# Designing a minibinder for riboflavin biosynthesis intermediates N-glycosidase

The binder covered a surface of riboflavin biosynthesis intermediates N-glycosidase formed by the N-terminus, a few β-strands, and the neighbouring helices and loops. This surface mixed aromatic and other hydrophobic side chains with several acidic ones. All structures and binding outcomes described here were computed, and none was measured.

Target sequence: MSYDLMVFEPEAAPKNHDAFMGWYFTLTKWNDGPYDDPARTSARLHAWVREMQRTFPDMNSPEAEIHLKDDEGVLGDYTIGRQFIYAGFAWSKAVAAAGEAERLAKLHGVGLFDVSSDREEVWLPVNGTLELAHQKRARFFKRLSRLLRGR

Starting binder, 78 residues: MSEDMSPEDRERFERLEEEYERLKRLYRAGQVSEEALEEMERMQAELREKAAGHGREFSILLVHVRKLYHRFRAALAR

A model of the two together, with the target as the first chain:
């Protein structure tokens, strides 16, 4: 499995975590293609993916075969939707890929969902940085909520 | 990996992941088939069932299997 993340237009995404996850699951049914044309996405996401590809070239491009001979692990798997980009990277490159994705998300003012994290962290752009907007409830908090209601 | 995954679910996940990687290699080699589509339909059904039961790894693998399925369909339609 790859290290996966998704960047997205903040205005398109639900703000509540359960609603966000429903949106994510709908998007990843892949029913609104094609997903290989950067012109279909927003200007901010287009800029994000173009710059990301300077460091992590597109696995799905004709030029990818050149990079397969040198360092296959440098490639990124980009799936480009109207208001989101789903991206996968080799786990050996996960730290570098996450850092670059975060840097560019801040620069271009787009949201970031850490798909591979068990915590389902969703980050939104705020004044040139990323702030944690919502995430999956902690197991402790979920258990405490049940106890309080059951009384 | 999820802390909630049982040993049975982990074994099932690993089998599904191996099959996905095999199918991905077939796609890259240009070896697409209707049989592979049918296998991925069965894989998707199993992954949907396990994802609904708090299986985060299953839901992520489902995302990838769905994408590969659409790629196989597009290749076979040509």
């Amino acid at each position: 499995m790859s290290y996966d993340l998704m960047v997205f237009e903040p205005e398109a995404a639900p703000k509540n975590h359960d609603a966000f996850m429903g949106w994510y699951f709908t998007l990843t049914k892949w029913n609104d293609g094609p997903y290989d044309d950067p012109a279909r996405t927003s200007a901010r996401l287009h800029a994000w993916v173009r710059e990301m590809q300077r460091t992590f070239p597109d696995m799905n491009s004709p030029e990818a075969e050149i990079h397969l001979k040198d360092d296959e692990g440098v490639l990124g798997d980009y799936t480009i939707g109207r208001q989101f980009i789903y991206a996968g990277f080799a786990w050996s490159k996960a730290v570098a890929a996450a850092g670059e994705a975060e840097r560019l998300a801040k620069l271009h003012g787009v949201g970031l969902f850490d798909v591979s994290s068990d915590r389902e962290e969703v980050w939104l752009p705020v004044n040139g940085t990323l702030e944690l907007a919502h995430q999956k409830r902690a197991r402790f908090f979920k258990r405490l909520s049940r106890l309080l209601r059951g009384r | 990996m999820s802390e909630d995954m049982s040993p049975e679910d982990r074994e099932r996940f690993e089998r599904l992941e191996e099959e996905y990687e095999r199918l991905k290699r077939l796609y890259r080699a240009g070896q697409v088939s209707e049989e592979a589509l049918e296998e991925m339909e069965r894989m998707q059904a199993e992954l949907r069932e396990k994802a609904a039961g708090h299986g985060r790894e299953f839901s992520i693998l489902l995302v990838h299997v769905r994408k590969l399925y659409h790629r196989f369909r597009a290749a076979l339609a040509r």

Each round made one replacement in the running best, initially the starting binder, and was judged against it.

## The target's N-terminus and the interface rim

Round 1 tried E21D in the binder's first helix and scored level with the running best. Glu21 had only grazed target Met1, and the shorter Asp made no lasting contact, so little appeared to have been at stake. The replacement was not kept.

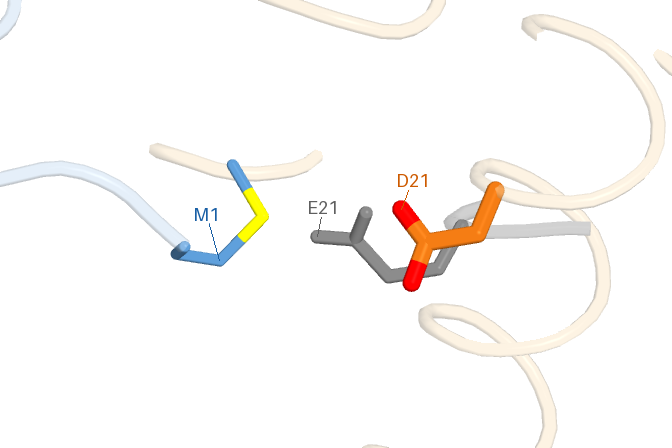
E21D is shown near target Met1, with the old side chain in gray, the new one in orange and target residues in blue. Here and below, any dashes link polar atoms that lie close in one sampled model; the text goes by what most predictions agree on, which may be fewer bonds.

In round 2, H64N scored far below the running best. His64, in the binder's third helix, had formed a hydrogen bond with target Asp4. Asn can also form hydrogen bonds, but this variant could not be placed reliably on the target, leaving no trustworthy contacts to explain the drop.

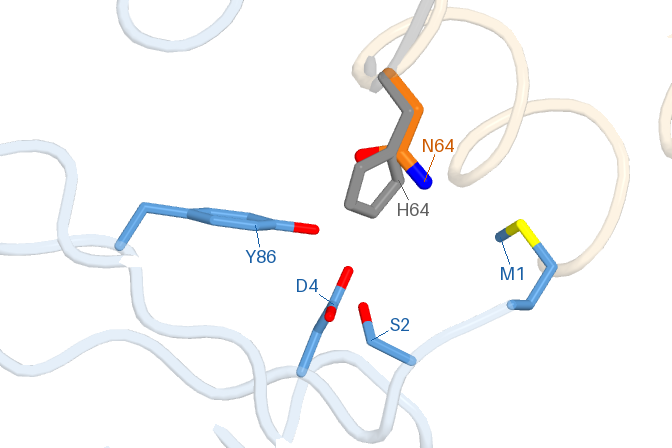
H64N is laid onto the earlier design's pose beside target Met1, Ser2, Asp4 and Tyr86.

E3D, in round 3, made no real difference. Neither acid held on to the target from this loop near the binder's N-terminus. Small shifts elsewhere, including a new contact between binder Phe13 and target Met1, brought no net benefit, and Glu3 stayed.

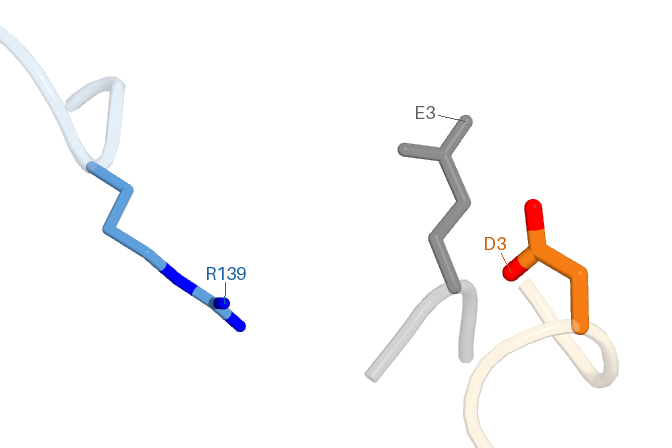
E3D is shown with target Arg139.

Round 4 introduced R56E, which scored below the running best. In the third helix, Arg56 had hydrogen-bonded to the backbone of target Val115 and Ser117 and formed a salt bridge with Glu120. Glu56 lost those bonds, rested against target Asp118 and brought its negative charge near Glu120. Repulsion from this acidic stretch was a likely cause.

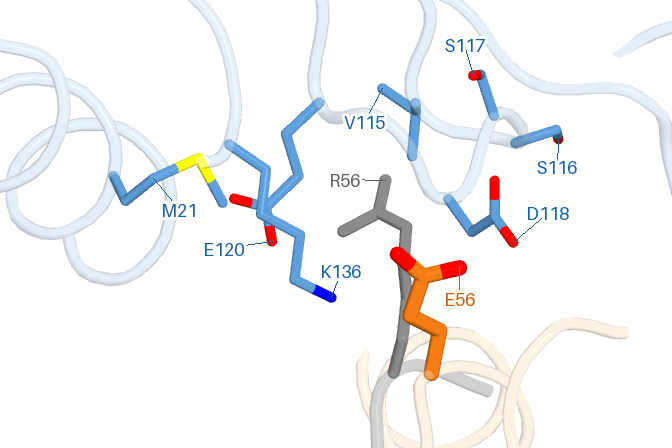
R56E is shown with target residues including Val115, Ser117, Asp118 and Glu120.

With H64Y in round 5, the design scored far below the running best. As with Asn, the histidine's bond to target Asp4 gave way to an uncertain binding arrangement. Tyr may have been too bulky, although size could not explain the result with the smaller Asn.

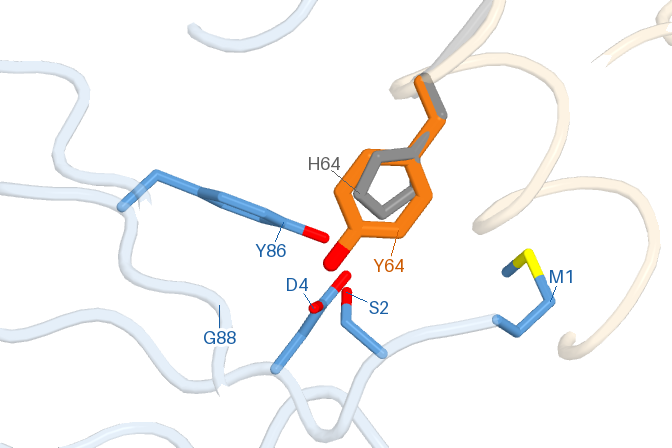
H64Y is laid onto the earlier design's pose near target Met1, Ser2, Asp4, Tyr86 and Gly88.

Round 6, D4Y, scored on a par with the running best and was not carried forward. The binder's own Asp4, in a loop, had formed a salt bridge with target Arg139, whereas Tyr found no lasting partner. The bridge seemed dispensable, as exposed ion pairs on flexible segments often are.

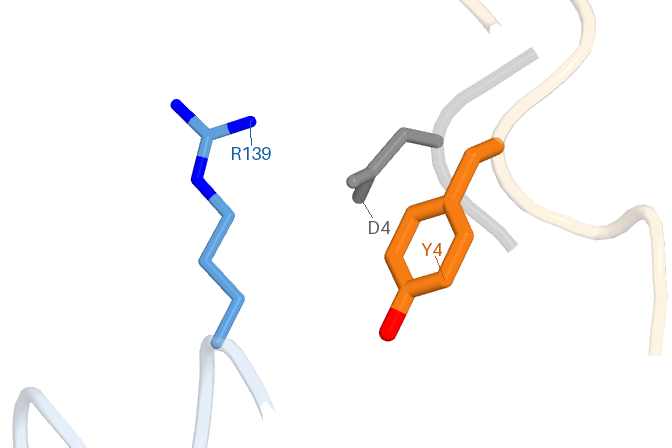
D4Y is shown with target Arg139.

The L61T replacement of round 7 scored below the running best. Leu61 had lain against target Met1 from the third helix, and the shorter, more polar Thr scarcely reached it. Lost hydrophobic contact was the probable cost, and Thr is also less suited to helices.

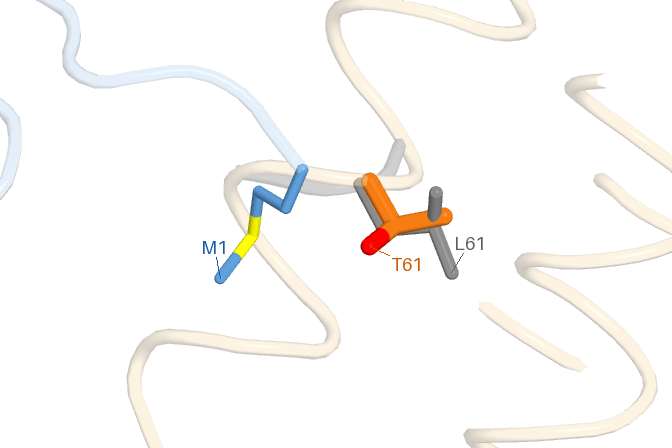
L61T is shown beside target Met1.

## Around the target's Trp30

Round 8 tested V63M and came out even, so Val63 remained. In the middle of the third helix, both side chains nestled against target Thr28, Trp30 and Tyr86, and both variants had a backbone hydrogen bond to Trp30. Elsewhere, binder Lys24 gained a salt bridge to target Asp77 and Arg28 met target Met59, while Arg56 lost its bridge to Glu120 and Ile60 left Val115. The patch apparently accommodated either hydrophobic residue.

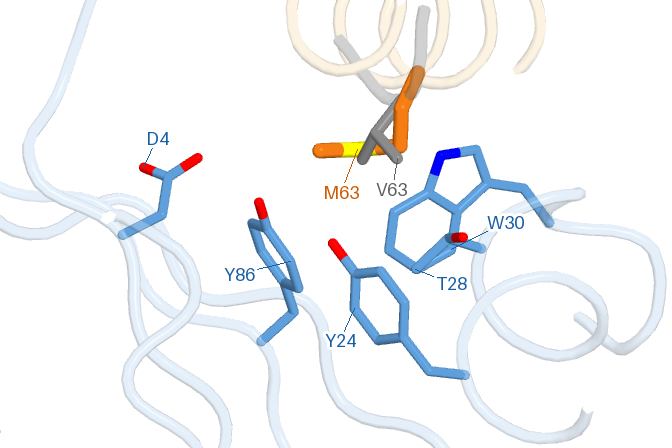
V63M is shown among target Asp4, Tyr24, Thr28, Trp30 and Tyr86.

In round 9, R66S scored above the running best and took its place. Arg66, in the third helix, had leaned on target Lys29, while Ser only brushed Thr28 and Trp30. Binder Arg56 gained a salt bridge with target Asp118 and His70 reached Tyr35, though hydrogen bonds from Lys67 to target Thr79 and from His70 to the Lys29 backbone disappeared. Removing a long, positive side chain from beside a lysine may have let the helix settle more favorably.

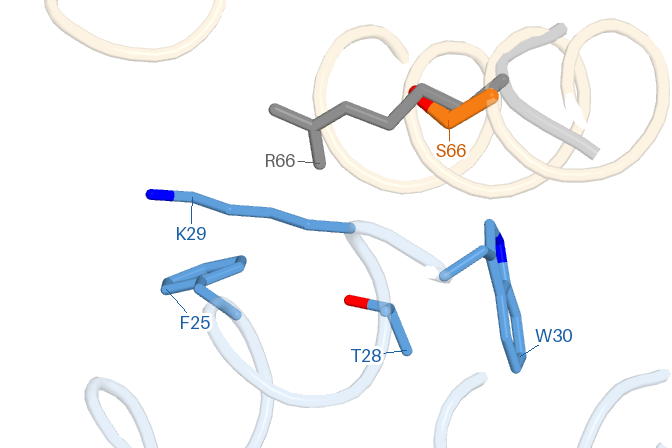
R66S is shown near target Phe25, Thr28, Lys29 and Trp30.

## The target's Val115–Asp118 loop and N-terminus

R56H, made in round 10 on the Ser66 design, scored about the same and was set aside. Arg56 had by then been bonding to the target's Ser116 backbone and pairing with Asp118. His gave up the salt bridge but still touched Asp118 and bonded to the backbone of Val115 and Ser116. Taken with R56E, this suggested that donating hydrogen bonds and avoiding negative charge mattered more than carrying a positive one.

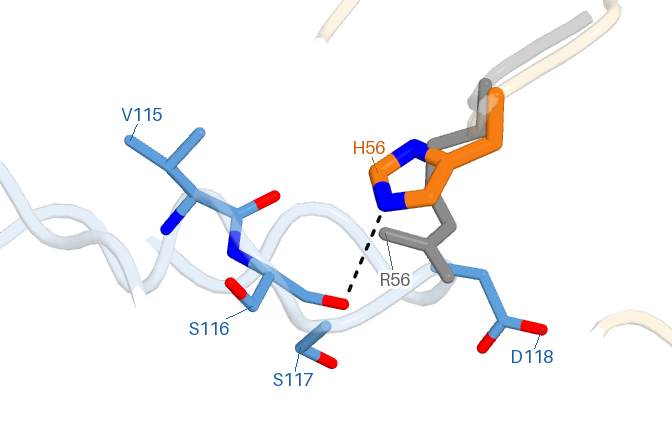
R56H is shown with target Val115, Ser116, Ser117 and Asp118.

Round 11 brought E17M and no appreciable change. From the first helix, Glu17 had both touched target Met1 and hydrogen-bonded to its backbone. Met kept only the packing, which was apparently enough, but Glu17 stayed in the running best.

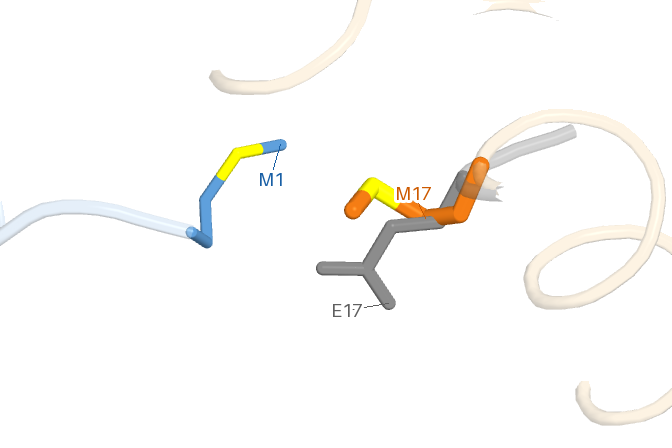
E17M is shown beside target Met1.

E3Q tied with the running best in round 12 and was not adopted. Like Glu and Asp, the neutral Gln formed no persistent contact from this loop, so charge here seemed unimportant.

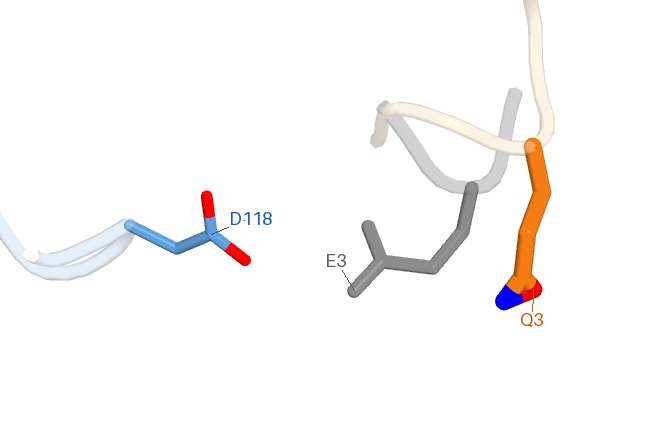
E3Q is shown with target Asp118.

In round 13, H64E scored above the Ser66 design and became the running best. His64 had touched target Met1 and bonded to Asp4. Glu instead hydrogen-bonded to target Ser2, despite sitting near the like charges of Asp4 and Asp77. Binder Lys24 paired with target Asp77 and Arg28 reached Met59, while Arg56 lost its bridge to Asp118.

The Ser2 bond may have helped, with nearby binder lysines offsetting the repulsion. The Lys24 and Arg28 contacts had also appeared with V63M without a net gain, so the contacts explained this result only partly. Unlike Asn and Tyr, Glu was tested with Ser66 present.

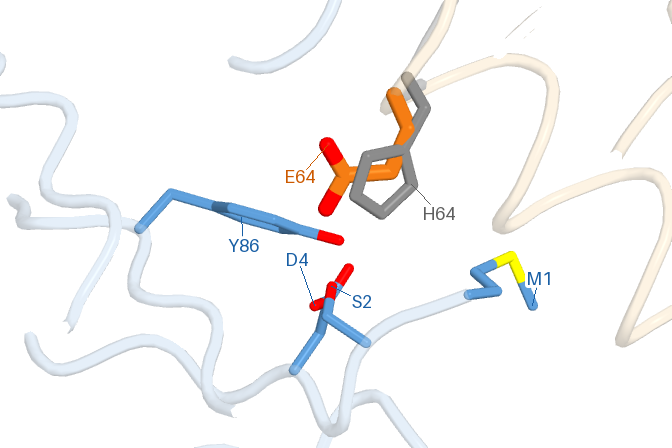
H64E is shown with target Met1, Ser2, Asp4 and Tyr86.

## The target's Asp77 and the flanking hydrophobic contacts

Round 14 made R71Y, and the design scored far below the running best. Late in the third helix, Arg71 had formed a salt bridge with target Asp77 and a hydrogen bond with Thr79. Tyr preserved only the hydrogen bond. The binder moved on the target, and Lys24 and Arg28 lost their partners, suggesting that the charge pair had helped hold it in position.

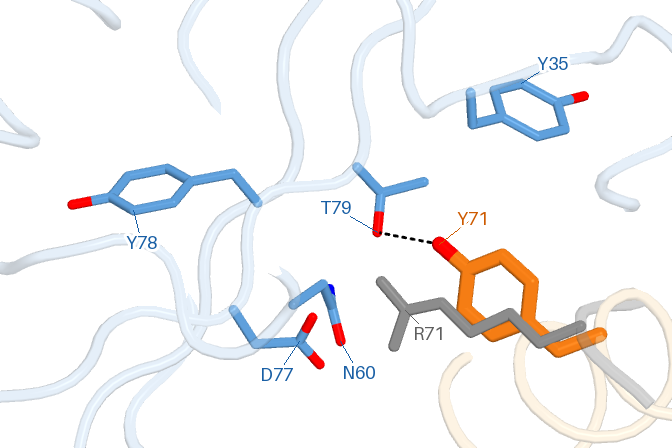
R71Y is shown near target Tyr35, Asn60, Asp77, Tyr78 and Thr79.

K67W, in round 15, scored far below the running best. One helical turn before Arg71, Lys67 had stretched along target Trp30 and Thr79 and paired its charge with Asp77. The bulky, neutral Trp made only a glancing contact with Asp77. The binder was displaced, separating His70 from target Trp30 and Arg56 from Asp118. The site seemed to need both the slender chain and the positive tip of Lys, though this replacement could not separate the two.

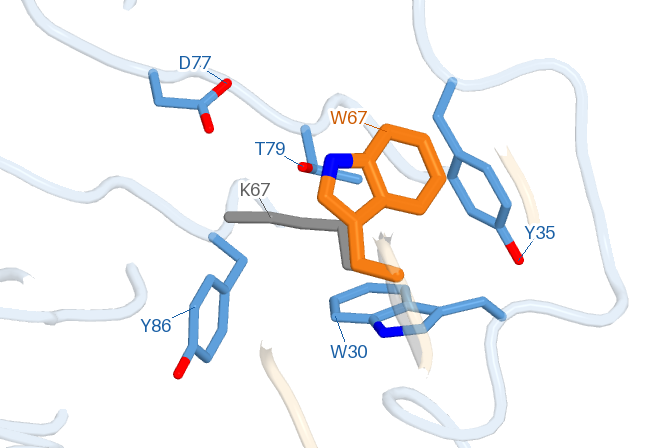
K67W is shown with target Trp30, Tyr35, Asp77, Thr79 and Tyr86.

For H70Y in round 16, the result was level with the running best. His70, in the third helix, had rested on target Trp30 and Tyr35. Tyr kept both and added Gly33, and binder Arg56 regained its bridge to Asp118. Either ring appeared to suit this aromatic surface, and His70 was retained.

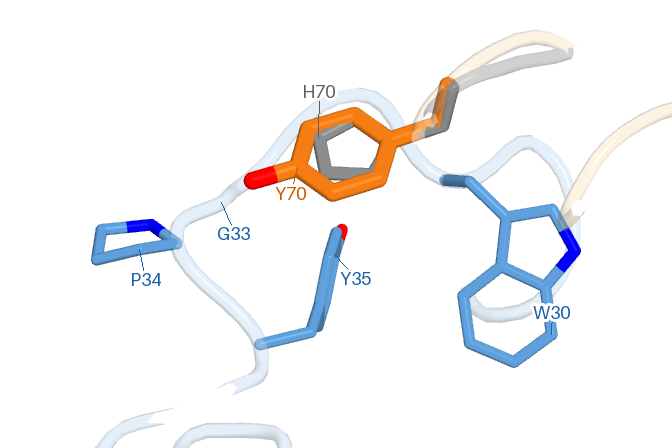
H70Y is shown with target Trp30, Gly33, Pro34 and Tyr35.

Round 17, L61M, scored neither above nor below the running best, which kept Leu61. Met lay against target Met1 just as Leu had. Set beside L61T, this pointed to a need for a hydrophobic side chain with enough reach.

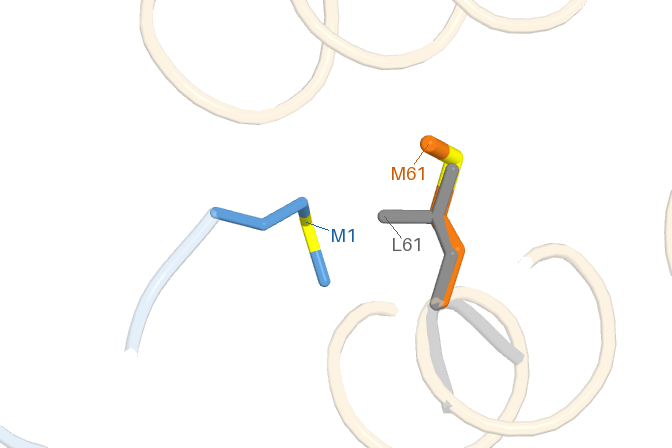
L61M is shown beside target Met1.

## What the target wants from a binder

The overall best design carried R66S and H64E. It scored far above the starting binder, and its interface was predicted with confidence.

Its sequence: MSEDMSPEDRERFERLEEEYERLKRLYRAGQVSEEALEEMERMQAELREKAAGHGREFSILLVEVSKLYHRFRAALAR

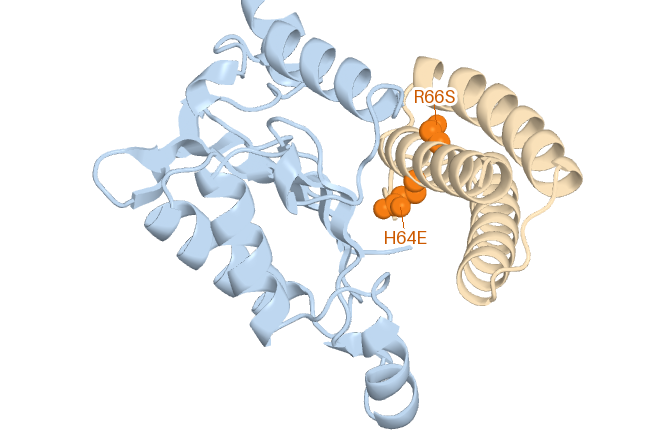
The final complex is shown with the target in pale blue, the binder in pale orange and the side chains that differ from the start as orange spheres.

The predictions favored an interface carried mainly by the binder's third helix, with positive Lys67 and Arg71 facing target Asp77 and Lys24 joining them from the first helix. They favored a long hydrophobic residue, Leu or Met, at binder position 61 against target Met1, alongside the untested Ile60. Val or Met served at position 63 against the Trp30 patch, and His or Tyr at position 70 against Trp30 and Tyr35.

At binder position 64, the models preferred Glu, bonded to target Ser2, with His next. Small Ser was preferred to Arg at position 66, and position 56 accepted a hydrogen-bond donor such as Arg or His. Positions 3, 4, 17 and 21 were indifferent to the replacements tried.

For predicted binding, the choices to avoid were an acid at binder position 56, a short polar residue at 61, Asn or Tyr at 64, and neutral aromatic rings in place of the positive charges at 67 and 71.